# A nanobody interface with an integrase DNA-binding domain

The target is an integrase DNA-binding domain-containing protein from Morganellaceae.

Target sequence: MAITDSWLRSTNGKPQEKMVTKSDRDGLSVRVTPKGKIIFQLRYRWNGKGDRIDIGTYPVTSLKDTRDSVTFYRGELEQHRNPKIVKRVRKEFALRAVTVETLIRE

Starting nanobody, numbered sequentially: QVQLQESGGGLVQPGGSLRLSCAASGSISYIISMGWYRQTPGNQRELVATITSYGITDYADSLKGRFTISRENAENTVYLQMNSLKPEDTAIYYCKYFFFDGLGNTAPYWGQGTQVTVSS

A model of the two together, with the target as the first chain:
Amino acid sequence: MAITDSWLRSTNGKPQEKMVTKSDRDGLSVRVTPKGKIIFQLRYRWNGKGDRIDIGTYPVTSLKDTRDSVTFYRGELEQHRNPKIVKRVRKEFALRAVTVETLIRE
Amino acid sequence: QVQLQESGGGLVQPGGSLRLSCAASGSISYIISMGWYRQTPGNQRELVATITSYGITDYADSLKGRFTISRENAENTVYLQMNSLKPEDTAIYYCKYFFFDGLGNTAPYWGQGTQVTVSS
Repeated sequence: MAITDSWLRSTNGKPQEKMVTKSDRDGLSVRVTPKGKIIFQLRYRWNGKGDRIDIGTYPVTSLKDTRDSVTFYRGELEQHRNPKIVKRVRKEFALRAVTVETLIRE
Repeated sequence: QVQLQESGGGLVQPGGSLRLSCAASGSISYIISMGWYRQTPGNQRELVATITSYGITDYADSLKGRFTISRENAENTVYLQMNSLKPEDTAIYYCKYFFFDGLGNTAPYWGQGTQVTVSS
């Protein structure tokens, strides 16, 4: 059964004896730190090897936002693009856009 | 800085139709999903519909068949066609974008809201 908003609300900020991991469909997993911090991750396979990326932290990143991210990255996998590289490229595009704007302002 | 502008709300009789639009402007690297939520006084915002960059839609079960979400890729605009409106659809409707921001991080952004009132 999948991760729910009810479970996230009741778990957020609650002390844990140790790191807890809960899996969901499509490679989504949730890690809960001993202090109750909830971290969303996507697990996937690339060229036969497992890998993962961080999606975000509850509640700033909602469960719905997280599922939309998973859907996005799964679509990228179907197009033979590695989620880890896709995430890095998006950051590099953002940084390049800022650099061009700065140069133009002279 | 990203800004969202909703339009198309208003007063309509039961059985009527409205079309909401939401346009986004500002530093957006890539839009992951766009959507609409609604809220009545004293209640939490509830999902109405979302559409992803790949065109995958998600609707609240009770609204499926009456509401249709669509998007215009070239203009960063999302639409909500609302048909067969009922008094219980009265709410403030908020658009929401979830996207890679100008720093390469993912972030949600919300519009200011537009009132929809269904009254006979």

All structures here, and every gain, loss or tie, come from computation rather than measurement.

## The helical face and neighbouring strand

The first step is p.Ser33Asp + p.Thr50Arg. Binder Ser33 (CDR1) hydrogen-bonds to target Asp68, and Thr50 (CDR2) to target Lys64. Our model suggests that the pair greatly hinders recognition, so the starting design remains the incumbent, the best so far. No reliable pose emerges, plausibly because each edit confronts its partner with a like charge.

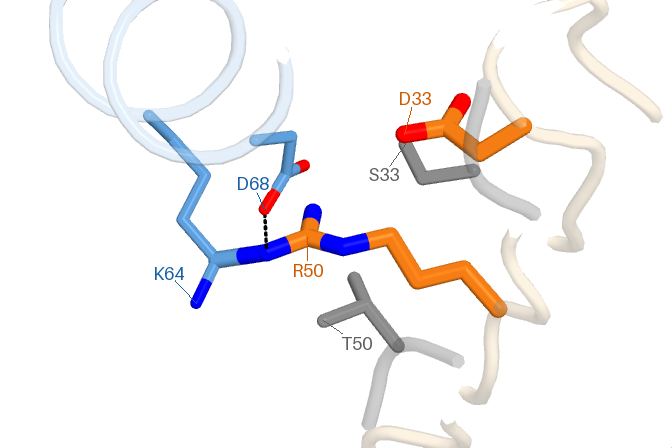
p.Thr50Arg and p.Ser33Asp beside target Lys64 and Asp68, with old side chains gray, new ones orange and target residues blue. In every panel, a dashed line is a polar contact in that particular model; the text follows the consensus of the predictions, so the two can differ.

In p.Tyr54Thr + p.Phe98Thr, the binder gives up Tyr54 (CDR2), which packs on target Phe72 and Gly75 and hydrogen-bonds to Glu76, and Phe98 (CDR3), which lies against target Asp65. The computed verdict is strongly beneficial, and this variant becomes the incumbent. Thr54 makes no lasting contact, while Thr98 hydrogen-bonds to Asp65. The pose shifts: binder Asn105 settles on target Ile55 and Gly56, and binder Thr106 forms a backbone-to-backbone hydrogen bond with Ile55. Shedding bulk may let CDR3 reach this strand.

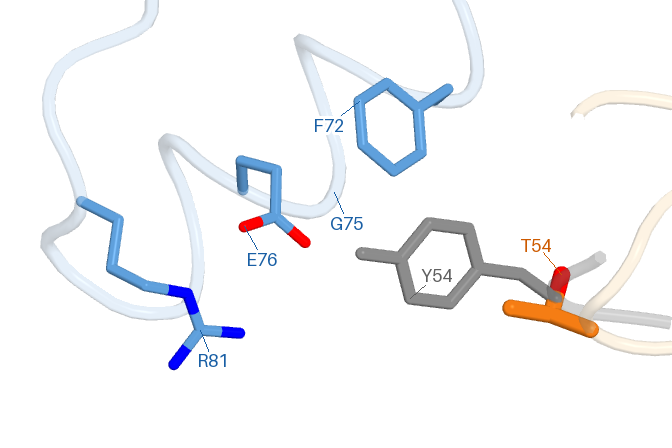
p.Tyr54Thr near target Phe72, Gly75 and Glu76.

Next, p.Gly102Asp + p.Leu103Phe + p.Asn105Gln alters CDR3. Gly102 and Leu103 graze the target helix around Lys91, and Asn105 rests on the strand. The change is predicted to destabilize binding and is dropped. Asp102 and Phe103 remain peripheral, while Gln105 hydrogen-bonds to the backbone of target Gly56 but leaves Ile55. The longer amide may fit the strand less well.

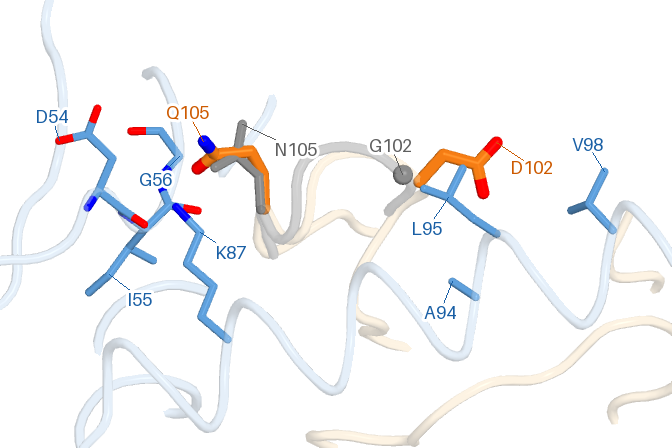
p.Asn105Gln and p.Gly102Asp with target Ile55, Gly56, Ala94 and Leu95.

The step p.Tyr30Gln + p.Pro108Trp replaces a CDR1 ring lying on target Phe72 and Arg90 and a CDR3 proline touching target Val60. The model suggests that recognition suffers severely. No dependable pose is found; lost aromatic packing or crowding by tryptophan could be responsible.

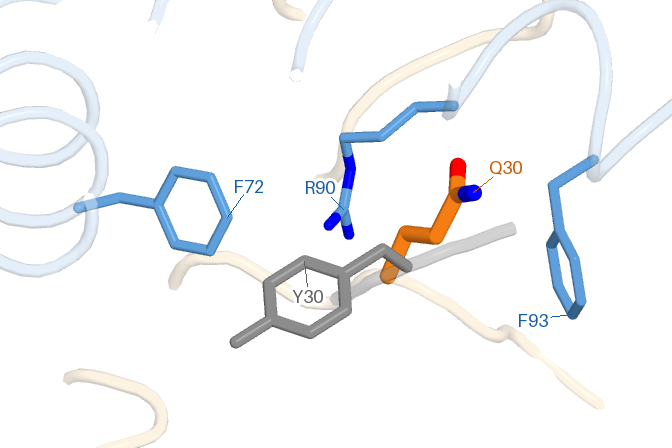
p.Tyr30Gln beside target Phe72, Arg90 and Phe93.

## The rim and the central contacts

Three CDR1 edits follow, p.Gly26Asn + p.Ser27Met + p.Ser29Trp. Gly26 brushes target Glu101, Ser27 packs against it, and Ser29 meets target Ala94. The predicted effect is inconsequential, and the incumbent stays. Asn26 and Met27 make no stable contact, Trp29 still touches Ala94, and minor contacts rearrange elsewhere. This rim probably has room for larger residues without rewarding them.

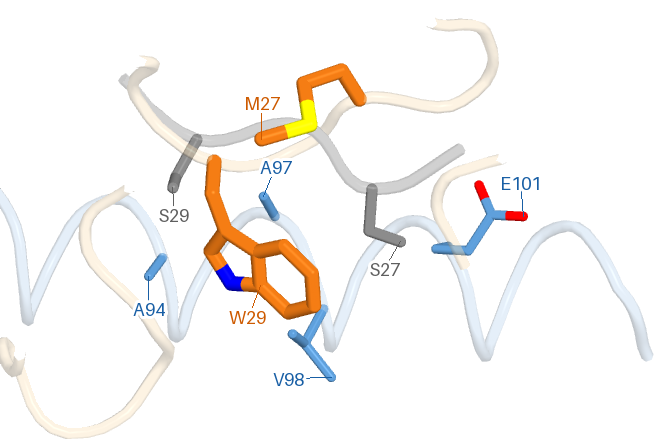
p.Ser29Trp and p.Ser27Met near target Ala94, Ala97 and Glu101.

The step p.Ile28Asp + p.Ile56Ser + p.Gly104Ser changes one residue per loop. Ile28 skims target Ala97, Ile56 target Thr71, and Gly104 target Tyr73, Lys87 and Lys91. Binding is predicted to be strongly destabilized, with no trustworthy pose. Such faint contacts do not explain this; Ile28 or Gly104 may instead support loop shape.

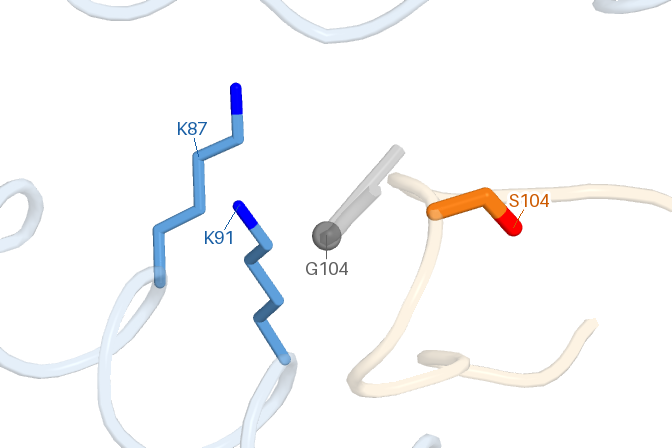
p.Gly104Ser, overlaid on the incumbent's pose, near target Lys87 and Lys91.

In p.Ser27Arg + p.Thr54His + p.Thr98Leu, the outgoing Ser27 packs on target Glu101, Thr54 has no regular partner, and Thr98 hydrogen-bonds to target Asp65. Our model suggests enhanced recognition, and all three edits are carried forward. His54 packs on target Phe72 and Gly75 and hydrogen-bonds to Glu76. Leu98 lies against Asp65, while Arg27 scarcely reaches Glu101. Binder Ile32 moves from target Asp68 onto Ser69 and Phe72. A compact ring may recover the helix contacts while leaving CDR3 on the strand, although histidine is not tested alone.

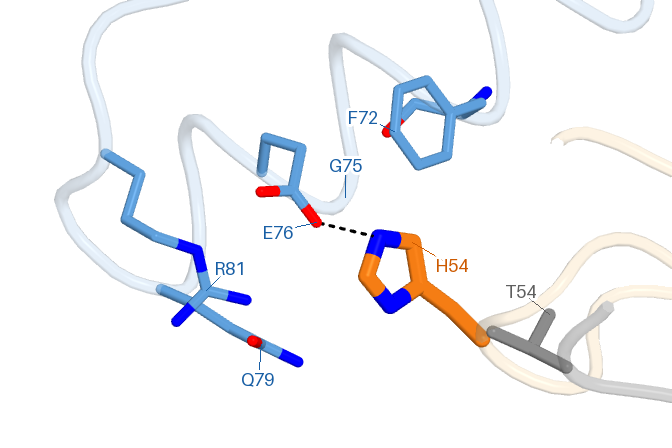
p.Thr54His with target Phe72, Gly75 and Glu76.

Next, p.Leu98Glu + p.Leu103Gly removes one leucine touching target Asp65 and another grazing target Lys87 and Lys91. The computed verdict is highly detrimental, and no pose can be trusted. Glu98 would probably repel Asp65, and Gly103 could loosen the loop.

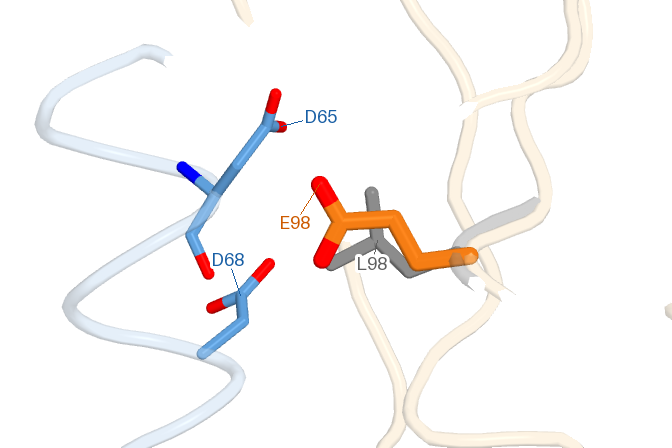
p.Leu98Glu, overlaid on the incumbent's pose, beside target Asp65 and Asp68.

## CDR3 on the strand, CDR2 on the helix

The step p.Ser29Gly + p.Asp101Arg + p.Asn105Thr replaces Ser29, lightly touching target Phe93; Asp101, near target Lys91 and Ala94; and Asn105, on the strand. It is predicted to destabilize binding greatly. Gly29 and Thr105 lack steady contacts, and Arg101 only skims Ala94. Binder Thr106 loses its backbone hydrogen bonds to target Ile55 and Thr61, suggesting that CDR3 has slipped.

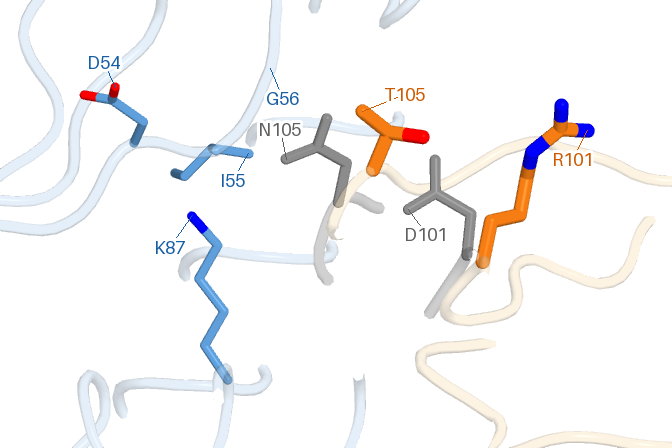
p.Asn105Thr and p.Asp101Arg with target Ile55, Gly56 and Lys87.

In p.His54Arg + p.Gly104Asp + p.Thr106Ser, His54 starts on the Phe72 patch of the target and Gly104 near target Lys87. Thr106 hydrogen-bonds to target Ile55, Thr61 and Ser69, packing on the last two. The model suggests that recognition is greatly hindered. Arg54 and Asp104 form salt bridges with target Glu78 and Lys87 respectively, but Arg54 leaves Phe72, Asp104 approaches the like-charged target Asp54, and Ser106 retains only a brush with Thr61. The bridges apparently cannot repay these losses.

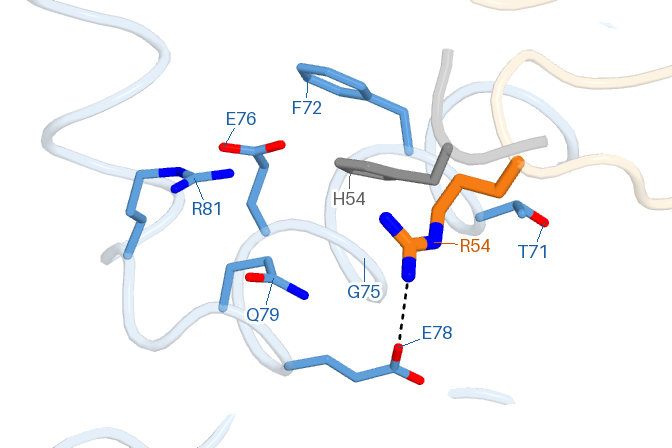
p.His54Arg among target Phe72, Gly75, Glu76 and Glu78.

The following step, p.His54Tyr + p.Phe99Tyr + p.Asn105Arg, changes the same histidine, a CDR3 phenylalanine without a steady partner, and the asparagine on the strand. The computed verdict is detrimental. Tyr54 keeps the histidine's contacts and adds a hydrogen bond to the backbone of target Glu76, while Tyr99 remains unengaged. Arg105 touches target Gly56 but not Ile55, and binder Thr52 leaves target Thr71. Lost packing may outweigh the added bond.

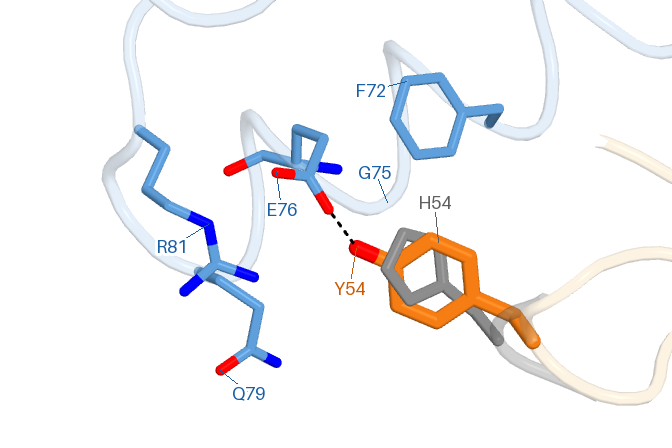
p.His54Tyr beside target Phe72, Gly75 and Glu76.

With p.Ile32Val + p.His54Tyr + p.Gly102Tyr, the histidine changes alongside Ile32, which packs on target Ser69 and Phe72, and Gly102, which grazes target Lys91 and Leu95. Predicted binding is much weaker. Tyr54 preserves the helix contacts and Tyr102 reaches Leu95, but Val32 loses Ser69 and binder Thr106 loses its backbone bond to target Ile55. The added bulk may displace CDR3.

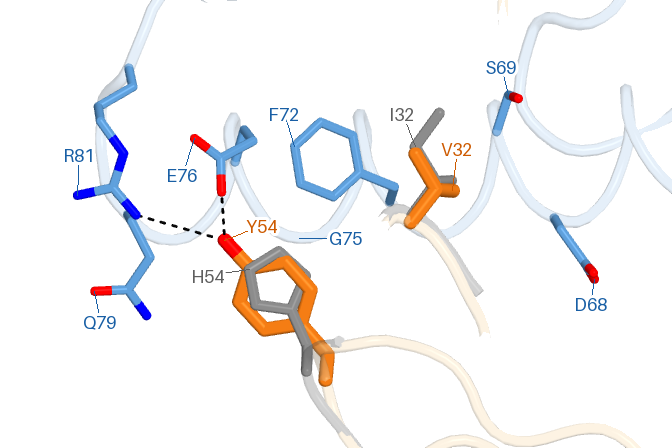
p.His54Tyr and p.Ile32Val with target Ser69, Phe72 and Glu76.

The pair p.Leu103Ile + p.Asn105Leu revisits Leu103, barely reaching target Lys87 and Lys91, and Asn105, on target Ile55 and Gly56. Our model suggests that recognition is essentially unaffected, and the incumbent stays. Ile103 remains marginal, while Leu105 covers both strand residues and target Asp54. Leucine resembles asparagine in outline, so shape probably matters more than polarity here.

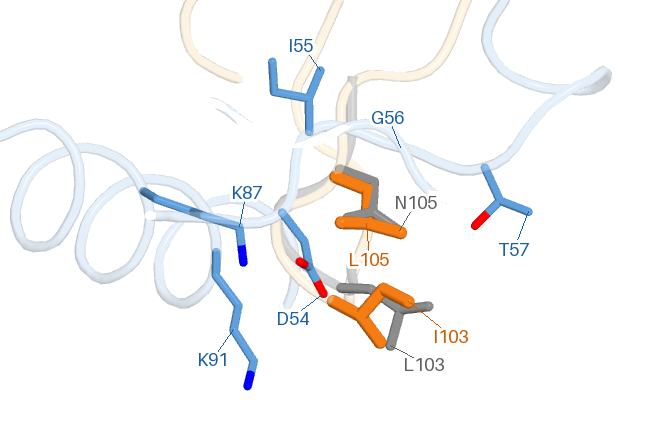
p.Asn105Leu and p.Leu103Ile with target Asp54, Ile55, Gly56 and Lys91.

Next comes p.Thr52Asn + p.Gly104Tyr + p.Asn105Thr. Thr52 (CDR2) packs on target Thr71, Gly104 skirts target Lys87 and Lys91, and Asn105 covers the strand. The computed verdict is strongly detrimental. Asn52 only grazes the helix, and Tyr104 finds no partner. Thr105 hydrogen-bonds to the backbone of target Ile55, but binder Thr106 again loses its bonds to Ile55 and Thr61, and binder Tyr30 leaves target Phe72. The loop probably seats differently.

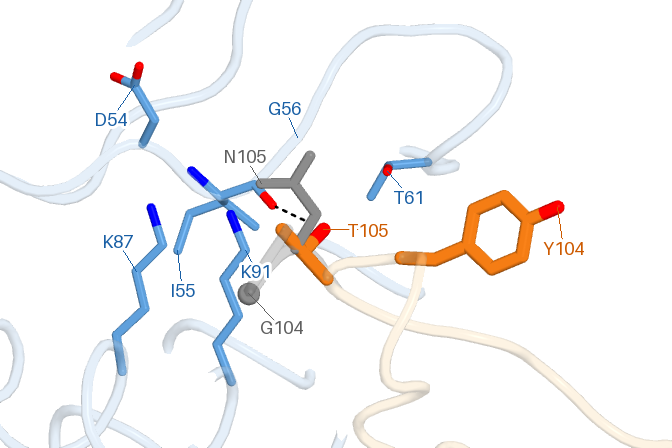
p.Asn105Thr and p.Gly104Tyr near target Ile55, Gly56 and Thr61.

The step p.Arg27Ser + p.Ser29Gly + p.Asn105Pro combines that strand position with two residues brushing target Glu101 and Phe93. It is predicted to be highly destabilizing for binding. Ser27 and Gly29 have no steady contacts, and the pose shifts, placing Pro105 on target Thr61. Binder Thr106 loses its bond to target Ile55, and binder Phe100 leaves target Phe72. Proline's restricted backbone may be incompatible with the strand pairing.

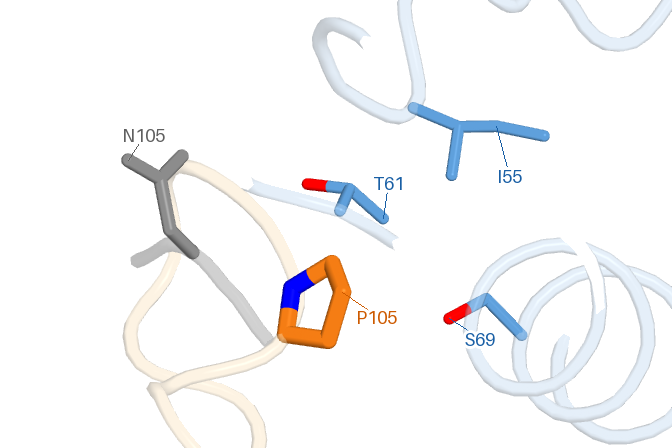
p.Asn105Pro with target Ile55, Thr61 and Ser69, the old binder overlaid on the new pose.

## Around target Asp68, Thr71 and Phe72

In p.Thr52Val + p.Ile56Ser + p.Gly102Thr, Thr52 and Ile56 both begin against target Thr71, and Gly102 barely meets target Lys91 and Leu95. The model suggests enhanced recognition, making this variant the incumbent. Val52 packs on target Asp68, Thr71 and Phe72, Thr102 packs on target Ala94 and Leu95, and Ser56 largely withdraws. Binder Thr50 gains a hydrogen bond to Asp68, while binder Asp58 no longer sits close to that like charge. Valine exchanges threonine's hydroxyl for a methyl, which probably suits the surface beside Phe72, though the edits share the credit.

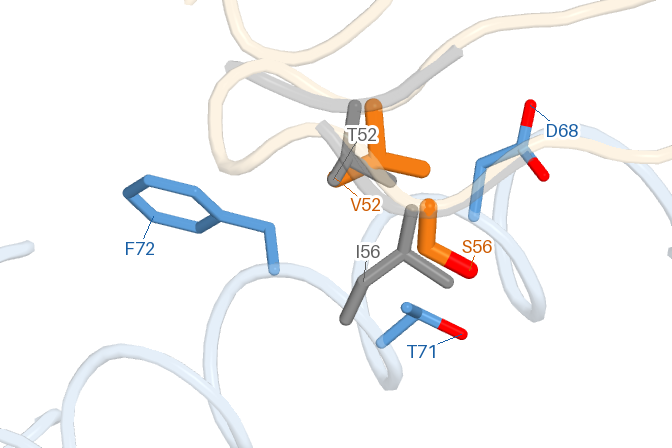
p.Thr52Val and p.Ile56Ser beside target Asp68, Thr71 and Phe72.

The step p.Arg27Thr + p.Ser56Gly + p.Gly104Val alters three light contacts: Arg27 with target Ala97 and Val100, Ser56 with target Thr71, and Gly104 with target Tyr73, Lys87 and Lys91. The computed verdict is severely detrimental. Thr27 packs on Ala97 and hydrogen-bonds to target Glu101, Gly56 disengages, and Val104 meets target Val60. However, binder Asn105 leaves the strand and Thr50 loses its bond to target Asp68. The turn at 104 may need glycine's flexibility.

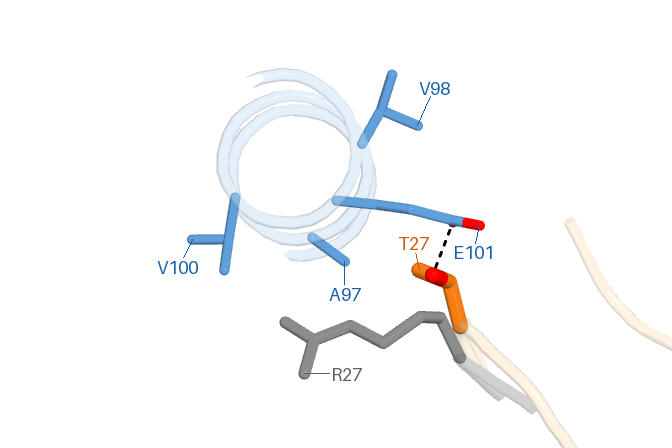
p.Arg27Thr near target Ala97, Val100 and Glu101.

In p.Ser29Gly + p.Val52Thr + p.His54Arg, Ser29 has no steady partner, while Val52 and His54 both pack on target Phe72 and its neighbours. The change is predicted to destabilize binding. Gly29 brushes target Phe93, Thr52 loses contact, and Arg54 trades packing for a salt bridge with target Glu76. Hydrogen bonds from binder Ser33 to target Asp68 and binder Thr50 to target Lys64 disappear. Again, a charge pair seems a poor substitute for close fit.

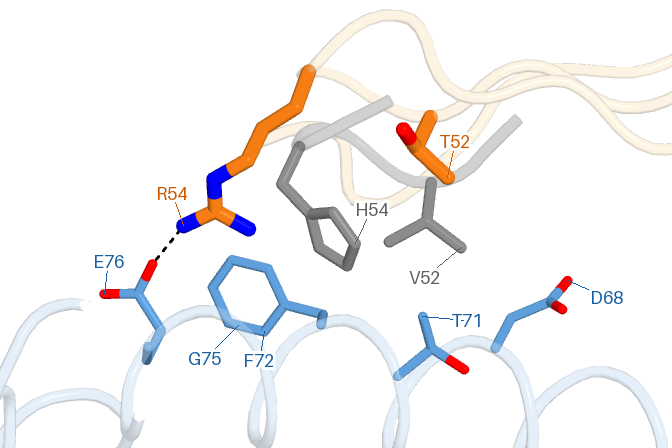
p.His54Arg and p.Val52Thr with target Asp68, Phe72 and Glu76.

The step p.Thr50Ile + p.Phe100Tyr + p.Asp101Tyr replaces Thr50, hydrogen-bonded to target Lys64 and Asp68; Phe100, packed on target Phe72 and Arg90; and Asp101, grazing target Lys91 and Ala94. Our model suggests greatly hindered recognition, and no credible pose remains. Isoleucine cannot make threonine's side-chain hydrogen bonds, and the tyrosines may crowd the helices.

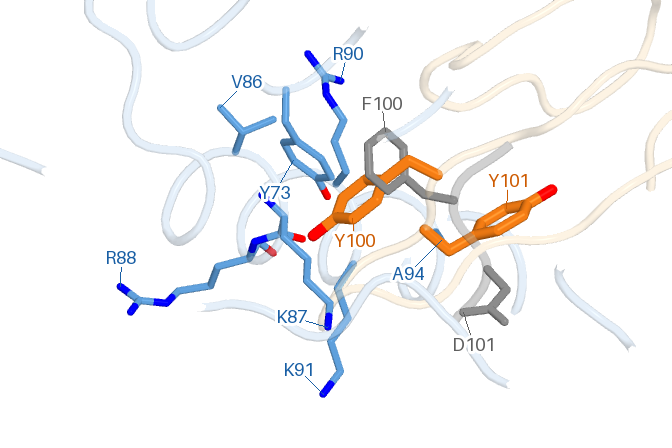
p.Phe100Tyr and p.Asp101Tyr, overlaid on the incumbent's pose, near target Arg90, Lys91 and Ala94.

## What the target asks of a binder

The best design overall carries p.Ser27Arg + p.Thr52Val + p.Tyr54His + p.Ile56Ser + p.Phe98Leu + p.Gly102Thr. It is predicted to bind far better than the start, with a confidently modelled interface.

Final sequence: QVQLQESGGGLVQPGGSLRLSCAASGRISYIISMGWYRQTPGNQRELVATIVSHGSTDYADSLKGRFTISRENAENTVYLQMNSLKPEDTAIYYCKYLFFDTLGNTAPYWGQGTQVTVSS

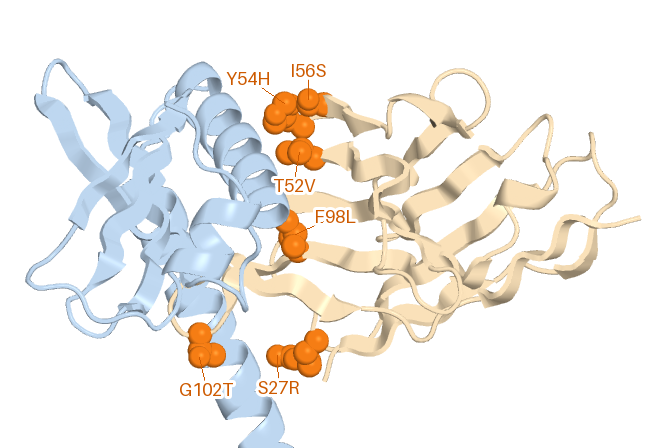
The final complex, with the target pale blue, the binder pale orange and side chains differing from the start as orange spheres.

The predictions favor surrounding target Phe72 with rings and nonpolar side chains: binder Tyr30, Ile32, Val52, His54 and Phe100. The charged patch beside it calls for small hydroxyl residues and complementary charges. Binder Ser33 and Thr50 hydrogen-bond to target Asp68, Thr50 and Asp58 engage target Lys64, and Lys96 pairs with target Asp65, next to an uncharged leucine or threonine at binder position 98.

In CDR3, they favor Thr102 against target Ala94 and Leu95, glycine at 104, asparagine or leucine at 105, and Thr106 bonded to target Ile55, Thr61 and Ser69. The CDR1 rim appears more permissive.

Although edits are always tested in combination, the predictions consistently disfavor introducing like charges opposite target Lys64, Asp65 or Asp68, replacing binder Gly104, trading packing for peripheral salt bridges, and pulling CDR3 off the target strand.